User: How does a binder grip a site where acidic side chains crowd around hydrophobic patches and histidines? The target is a gamma-glutamylcyclotransferase from a Vulcanimicrobiota bacterium, and the binder is a nanobody.

Target: MAASSAAFVDSVFVYGLLKRGFSLHHHMAQGVFAGTATVQGALCSVGQYPGLVEGAGMVRGEVYRFADIAIALEVLDEIEEYDPSNPEQSEFVRRVRPATFDADKRVVQAWCYVYNRDTKGLAPIKPGVWEQPSP

Starting binder: QVQLQESGGGLVQPGGSLRLSCAASGFTFSGRLMRWYRQAPGEEREFVAFILRSDGTTNYADSVKGRFTISRDNGKNTLYLQMNSLKPEDTAVYFCVALLPYKRDSWGQGTQVTVSS

In silico complex, binder last:
């Protein structure tokens, strides 16, 4: 039964280019914005976009719900360069993490794409928020 | 150099049909997620349809379900949108969009569709 509960995760937490106002946000068109939220971890700079890594801090982002989560994850897997048949070679991998809503502190389980490559030499992003690049 | 060039737009009466094409070059077309978007004057871009690279699974905005069909011909590097039962609210510039590596989209220049009696 617990394993069945995990299979019902229909929320996605995004922290980078998929957020409102960012260049890839249009890929979230089939999702419903549920609110701003945080997950535990840290951000590093992977060039023109962030990567979520393990850490003790908090990462700020947005939660979206999808009526057809299976199709949504197929789209997101392509965006994030996640190959389920070859996760070790994938740039990002999919994980379920608790996300805490800013407005009411309610917690939901959400899919997150976690950076899966060597972080040596990558600059940290403090305070755990990806912001628009300055002109 | 990546290029996306839409064609097949035009003026059509309500209830009519059009078939849009998007010729693609400069990337591996068969390996990329492809989408159609549209934009009416003064409006934000609106998702229309996508087709996945993996198994060709398709998805549509509710406003076009049952009327529009996205397809691809990987042999011709061409994306299609068959638009049937057209309505005045379908009037827009239609854009072909390719998802490229390193989290980048490439957009075509668009083709105008006008549905008017």
């Amino acid at each position: 039964m617990a394993a069945s509960s995990a299979a019902f995760v229909d929320s996605v937490f995004v922290y980078g280019l998929l957020k409102r106002g960012f260049s890839l946000h249009h890929h979230m068109a089939q999702g419903v914005f549920a609110g701003t939220a945080t997950v535990q971890g840290a951000l590093c700079s992977v060039g023109q976009y962030p990567g979520l890594v393990e850490g003790a801090g908090m990462v700020r982002g947005e939660v979206y719900r999808f009526a057809d989560i299976a199709i949504a994850l197929e789209v997101l897997d392509e965006i994030e360069e996640y190959d389920p048949s070859n996760p070790e070679q994938s740039e990002f991998v999919r994980r379920v993490r608790p996300a805490t809503f800013d407005a009411d502190k309610r917690v939901v389980q959400a899919w997150c794409y976690v950076y899966n490559r060597d972080t040596k030499g990558l600059a940290p992003i403090k305070p755990g928020v990806w912001e628009q690049p300055s002109p | 150099q990546v290029q996306l060039q839409e064609s097949g737009g035009g003026l059509v009466q309500p209830g009519g049909s059009l078939r849009l094409s998007c010729a693609a070059s400069g990337f591996t077309f068969s390996g990329r997620l492809m989408r159609w978007y549209r934009q009416a004057p003064g409006e934000e871009r609106e998702f229309v349809a996508f087709i996945l690279r993996s198994d060709g699974t398709t998805n549509y905005a509710d406003s076009v379900k049952g009327r529009f069909t996205i397809s691809r011909d990987n042999g011709k590097n061409t994306l299609y949108l068959q638009m049937n039962s057209l309505k005045p609210e379908d009037t827009a510039v239609y854009f072909c969009v390719a998802l490229l590596p390193y989290k980048r989209d490439s957009w075509g220049q668009g083709t105008q569709v006008t549905v008017s009696s």

Reply: It has to cover the greasy surfaces without stranding the polar groups among them. Structures and verdicts on binding here are all computed, not measured. Numbering runs sequentially along each chain, without an antibody scheme. Each trial is compared with the reference, the best design so far.

User: In the binder's CDR2, Leu52 rests on the target's helical Glu74 and Val75. Does Leu52Phe weaken or strengthen binding?

Reply: Neither; predicted binding is steady, so leucine stays. The ring touches Glu74 but leaves Val75, suggesting that extra bulk buys no useful packing.

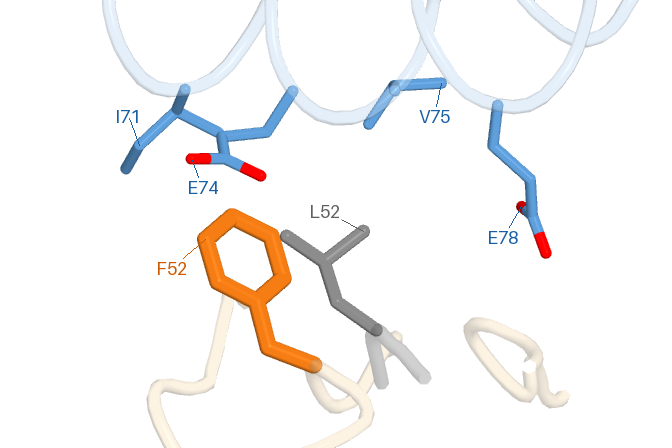
Leu52Phe near Glu74 and Val75, with the old side chain gray, the new one orange and target residues blue. These views use one predicted model apiece and draw its polar contacts as dashes; the text follows the consensus of the predictions, so the two can differ.

User: CDR1's Leu33 lies against the target's Val75 and Glu78. What happens if we go with Leu33Trp?

Reply: Modelled binding gets weaker. Tryptophan also reaches His27 and Ile79, but the binder loses hydrogen bonds from Tyr37 to His26 and Asn59 to Gln30. The large ring may nudge the partners out of register.

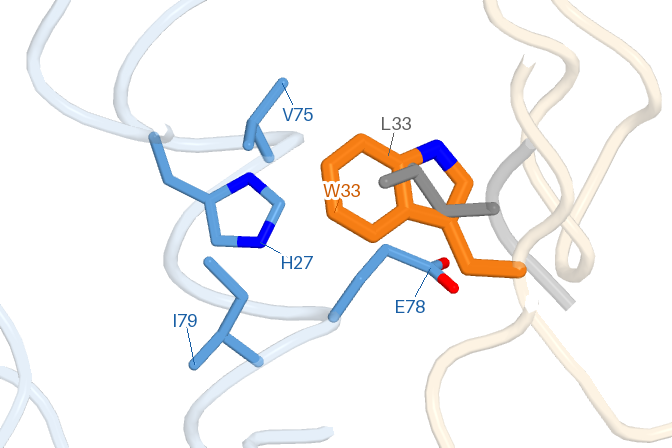
Leu33Trp with target His27, Val75, Glu78 and Ile79.

User: Arg53 in CDR2 holds the target's Glu78 through packing, a salt bridge and a backbone hydrogen bond. After Arg53Ser, does the binder attach better?

Reply: No, about as before in the prediction, so arginine stays. Serine keeps the backbone bond, and both it and neighboring Ser54 add hydrogen bonds to Glu78, perhaps offsetting the lost salt bridge.

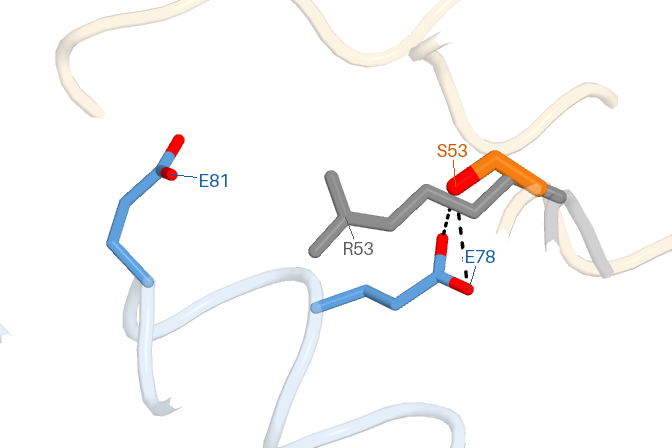
Arg53Ser with target Glu78 and Glu81.

User: CDR3's Asp105 hydrogen-bonds to the target's His26 and His27. Estimate whether Asp105Ser improves, impairs or maintains binding.

Reply: It likely impairs it, by the prediction. Serine only grazes the histidines and Leu24, probably lacking the reach and charge to hold them.

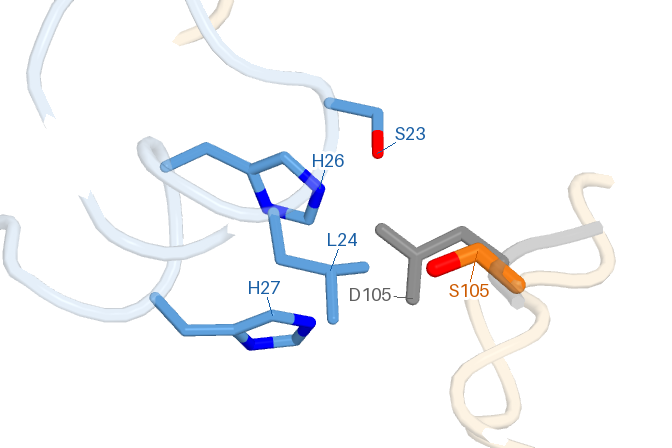
Asp105Ser with target Leu24, His26 and His27.

User: Back to Leu52, against the target's Glu74 and Val75. Any binding penalty from Leu52Asn?

Reply: None; it's a predicted bonus, and this becomes the reference. Asparagine hydrogen-bonds to Glu74, plausibly suiting that carboxylate better than a hydrocarbon does. The binder's Arg35 also takes over from Arg53 in pairing with Glu78.

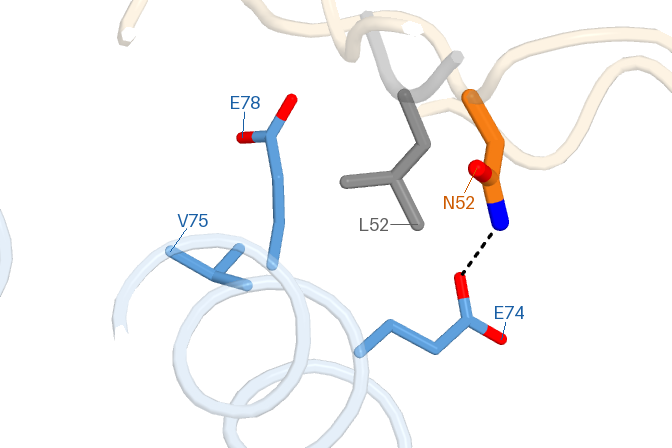
Leu52Asn with target Glu74, Val75 and Glu78.

User: In this reference, Asp105 touches the target's Leu24 as well as bonding to both histidines. Does Asp105Ser weaken or strengthen binding here?

Reply: It greatly weakens predicted binding. Both hydrogen bonds vanish, and the binder's Arg32, Leu33 and Arg35 lose contacts with Glu78. The aspartate may steady the wider interface.

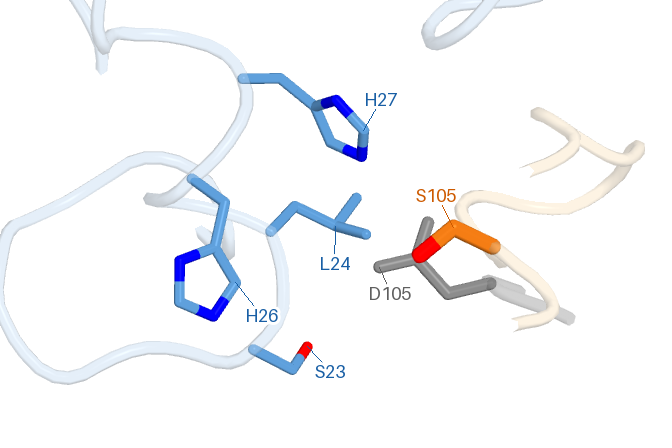
Asp105Ser with target Ser23, Leu24, His26 and His27.

User: Leu33 covers the target's Val75 and Glu78, and its backbone bonds to Glu78. What happens with Leu33Ser?

Reply: Binding is expected to weaken. Serine adds a hydrogen bond to Glu78 but abandons Val75. Taken with the tryptophan trial, this suggests a medium-sized hydrophobic residue fits best.

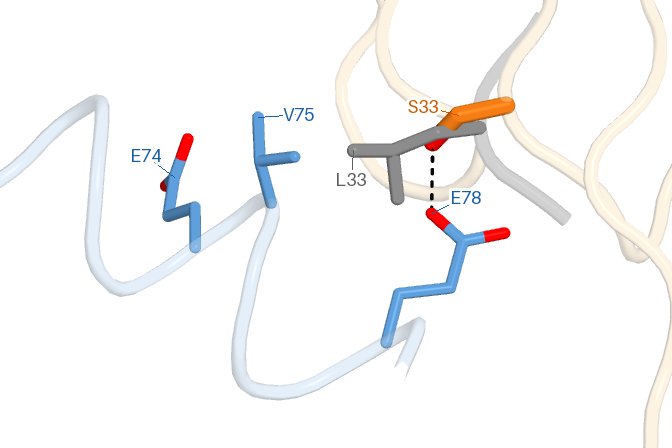
Leu33Ser with target Glu74, Val75 and Glu78.

User: Asp55 in CDR2 has no lasting contact, CDR3's Tyr102 brushes the target's Tyr49, Glu81 and Glu91, and Asp105 holds Leu24 and the histidines. After Asp55Ser, Tyr102Arg and Asp105Glu together, does the binder attach better?

Reply: Yes, it's predicted to, and all three enter the reference. Ser55 stays free, Arg102 lies against Tyr49, Glu105 preserves aspartate's contacts, and the binder's Thr57 gains a hydrogen bond to Glu74. A more positive binder may suit this acidic site, but no single change can take the credit.

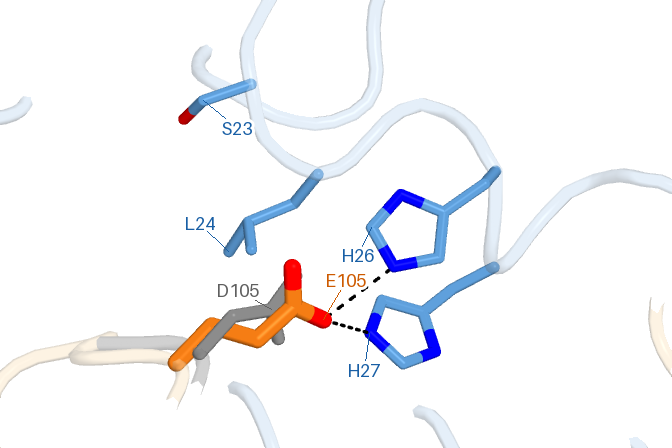
Asp105Glu with target Leu24, His26 and His27.

User: Gly31 in CDR1 and Ser54 in CDR2 make no steady contact, while Asn52 bonds to the target's Glu74. Estimate the effect of Gly31Ile, Asn52Leu and Ser54Lys together.

Reply: They likely impair binding, and by a wide computed margin. Ile31 finds no partner, Leu52 trades the hydrogen bond for packing, and Lys54 pairs with Asp83. The binder's Arg32 and Arg35 lose their salt bridges to Glu78. Undoing the earlier asparagine gain probably contributes.

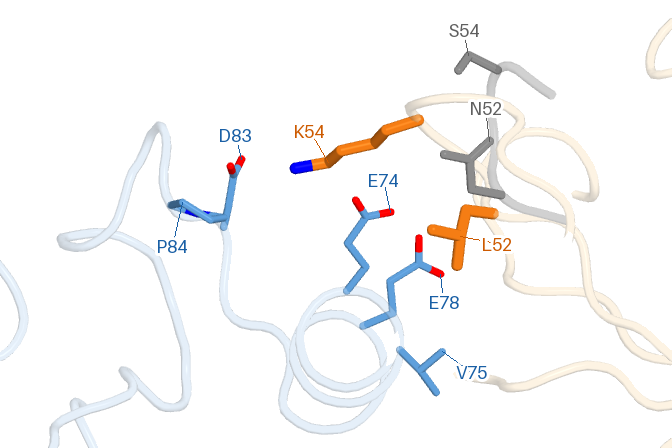
Asn52Leu and Ser54Lys with target Glu74, Glu78 and Asp83.

User: CDR3's Leu99 sits against the target's Ile79. Any penalty from Leu99Trp?

Reply: Yes, a large predicted penalty. Tryptophan keeps Ile79, reaches Leu24 and bonds to Glu78's backbone, while the binder's Arg35 loses its bridge to Glu78. Crowding is possible, though the contacts don't explain so large a drop.

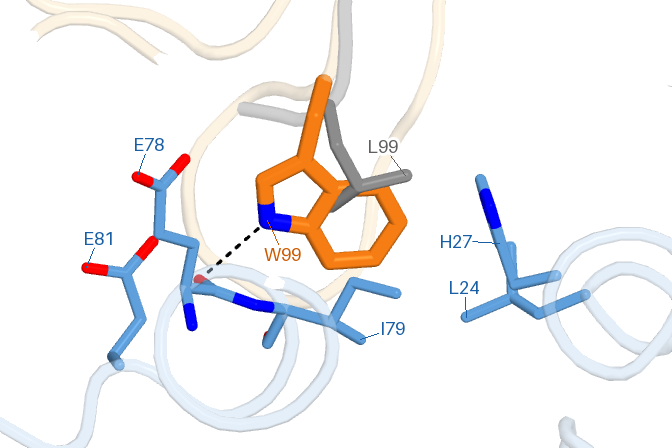
Leu99Trp with target Leu24, Glu78 and Ile79.

User: CDR1's Phe29, like Ser54, has no steady contact, and Asn52 bonds to the target's Glu74. Does combining Phe29Ser, Asn52Leu and Ser54Lys weaken or strengthen binding?

Reply: It weakens modelled binding. Ser29 stays free, Leu52 rests on Glu74 and Val75, and Lys54 makes a backbone hydrogen bond with Glu78. Both arginine bridges to Glu78 disappear again, casting suspicion on the two changes shared with the earlier trio without separating them.

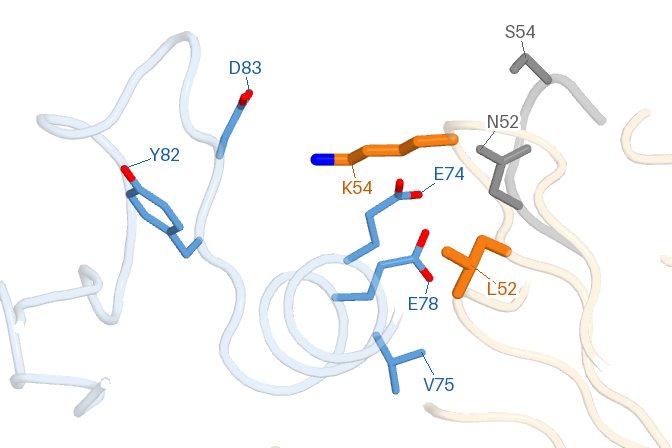
Asn52Leu and Ser54Lys with target Glu74, Val75 and Glu78.

User: Glu105 touches the target's Leu24 and bonds to His26 and His27. What happens with Glu105Thr?

Reply: Predicted binding gets weaker. Threonine merely brushes Leu24 and loses both histidines. As with serine, a short hydroxyl side chain seems a poor substitute for a carboxylate.

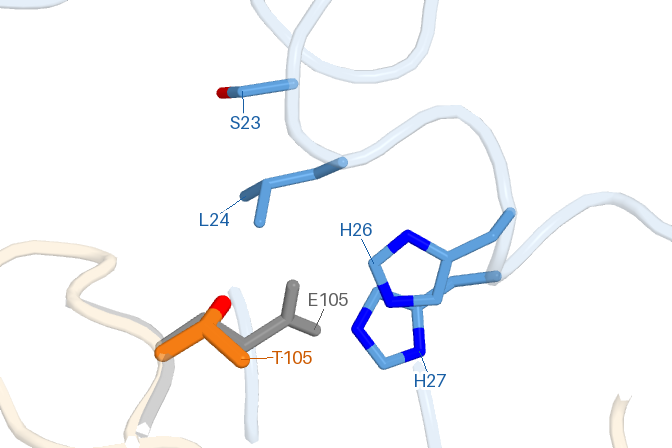
Glu105Thr with target Leu24, His26 and His27.

User: The binder's Arg35 leans on the target's His27 and forms a salt bridge with Glu78. After Arg35Met, does it attach better?

Reply: Yes, in the prediction, making this the reference. Methionine keeps His27 and adds Val75, while the binder's Phe50 gains packing on Glu74 and Leu99 on Glu78. A flexible nonpolar chain apparently suits this spot better than a charge that is costly to bury.

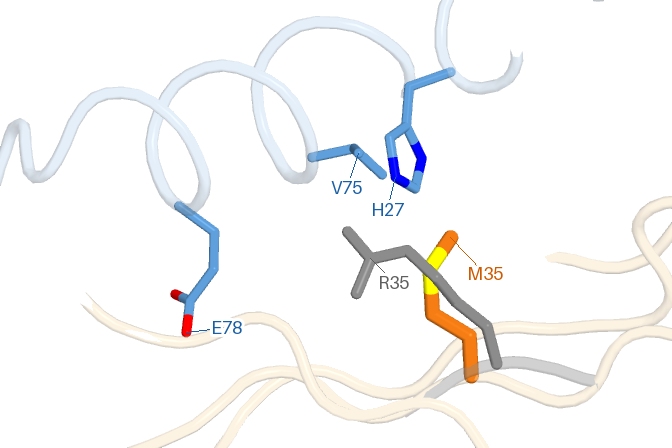
Arg35Met with target His27, Val75 and Glu78.

User: CDR2's Thr57 both touches and hydrogen-bonds to the target's Glu74. Estimate the effect of Thr57Ser.

Reply: It likely maintains computed binding, so threonine stays. Serine keeps the hydrogen bond without the packing, suggesting the methyl group adds little.

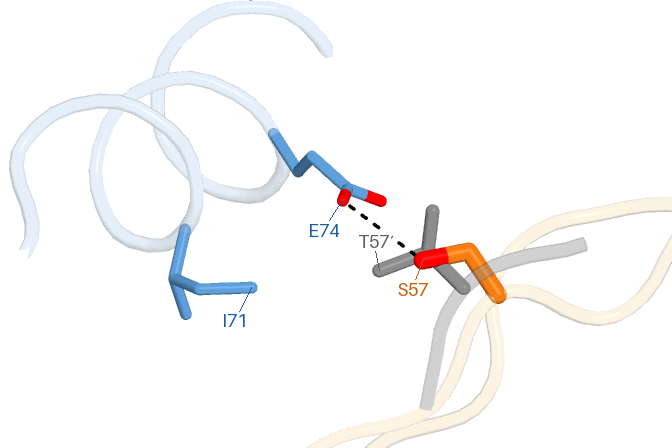
Thr57Ser with target Ile71 and Glu74.

User: Gly31 grazes the target's Glu78, and Asn52 bonds to Glu74. Arg102 now lies against Tyr49, hydrogen-bonds to it and pairs with Glu91. Any penalty from Gly31Ile, Asn52Ile and Arg102Lys together?

Reply: Yes, a predicted penalty. Ile31 still only grazes Glu78, Ile52 rests on Glu74 and Glu78 without hydrogen bonding, and Lys102 loses Glu91 and hardly meets Tyr49. The polar losses at either 52 or 102 could be responsible.

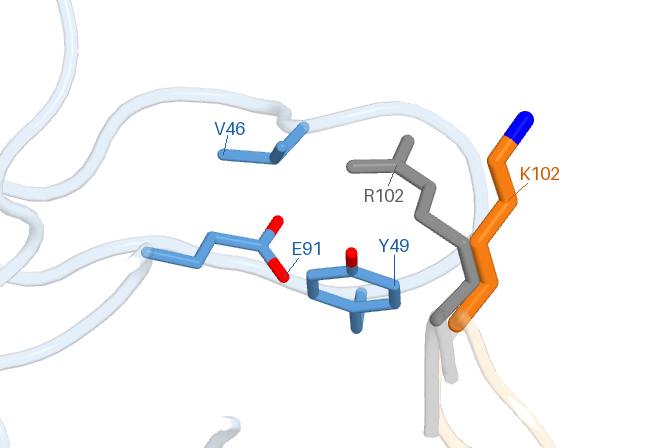
Arg102Lys with target Tyr49 and Glu91.

User: Glu105 still holds the target's Leu24 and both histidines. Does Glu105Val weaken or strengthen binding?

Reply: It sharply weakens predicted binding. Valine cannot hydrogen-bond through its side chain and scarcely reaches Leu24, while the binder's Leu33 and Met35 slip off Val75. Losing the histidine bonds again seems the likeliest cause.

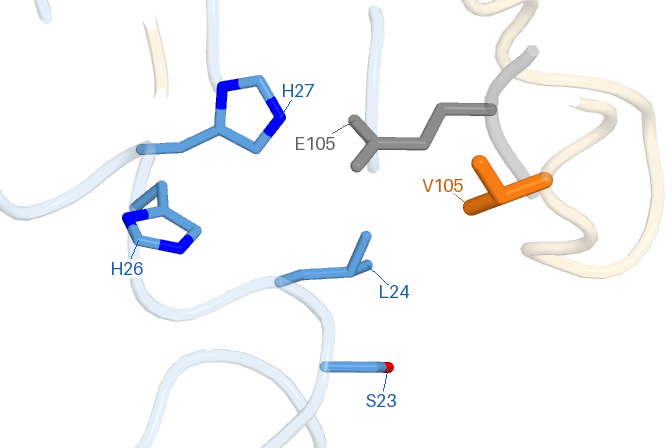
Glu105Val with target Leu24, His26 and His27.

User: CDR3's Lys103 nestles against the target's Leu17, Tyr49 and Phe92 and pairs with Glu80. What happens with Lys103Arg?

Reply: Nothing really; predicted binding is roughly unchanged, so lysine stays. Arginine keeps those partners and adds Leu24, Ile79 and a salt bridge to Glu91. Perhaps either long, positive side chain already supplies what matters.

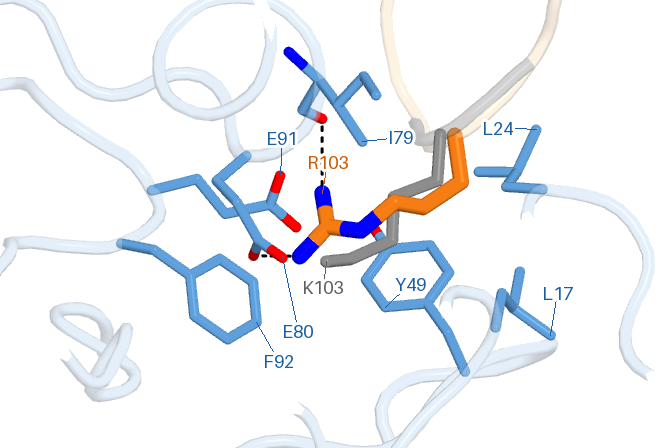
Lys103Arg with target Leu17, Tyr49, Glu80, Glu91 and Phe92.

User: Which design is best overall, and what does this target want?

Reply: The best carries Arg35Met, Leu52Asn, Asp55Ser, Tyr102Arg and Asp105Glu. It is predicted to bind far better than the start, with a confidently modelled interface.

Final binder: QVQLQESGGGLVQPGGSLRLSCAASGFTFSGRLMMWYRQAPGEEREFVAFINRSSGTTNYADSVKGRFTISRDNGKNTLYLQMNSLKPEDTAVYFCVALLPRKRESWGQGTQVTVSS

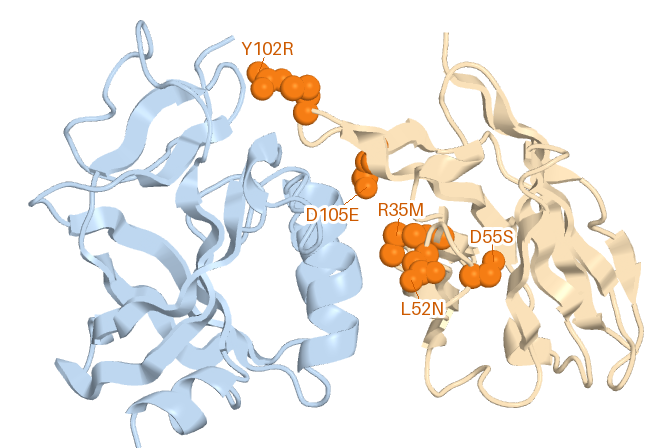
The final complex, target pale blue and binder pale orange, with changed side chains as orange spheres.

The predictions favor a carboxylate at binder position 105, facing the target's His26 and His27. They favor moderately sized hydrophobic residues at 33, 35 and 99, covering Val75 and Ile79, and hydrogen-bond donors for Glu74: asparagine at 52 and a hydroxyl at 57.

Positive side chains meet the surrounding acids in the model: the binder's Arg32 pairs with Glu78 and Glu81, Arg102 with Glu91, and lysine or arginine at 103 with Glu80, though their individual worth isn't isolated.

The predictions argue against tryptophan at 33 or 99, serine at 33, short neutral residues at 105, and returning 52 to a hydrophobic residue. Extra contacts or salt bridges alone do not ensure better predicted binding.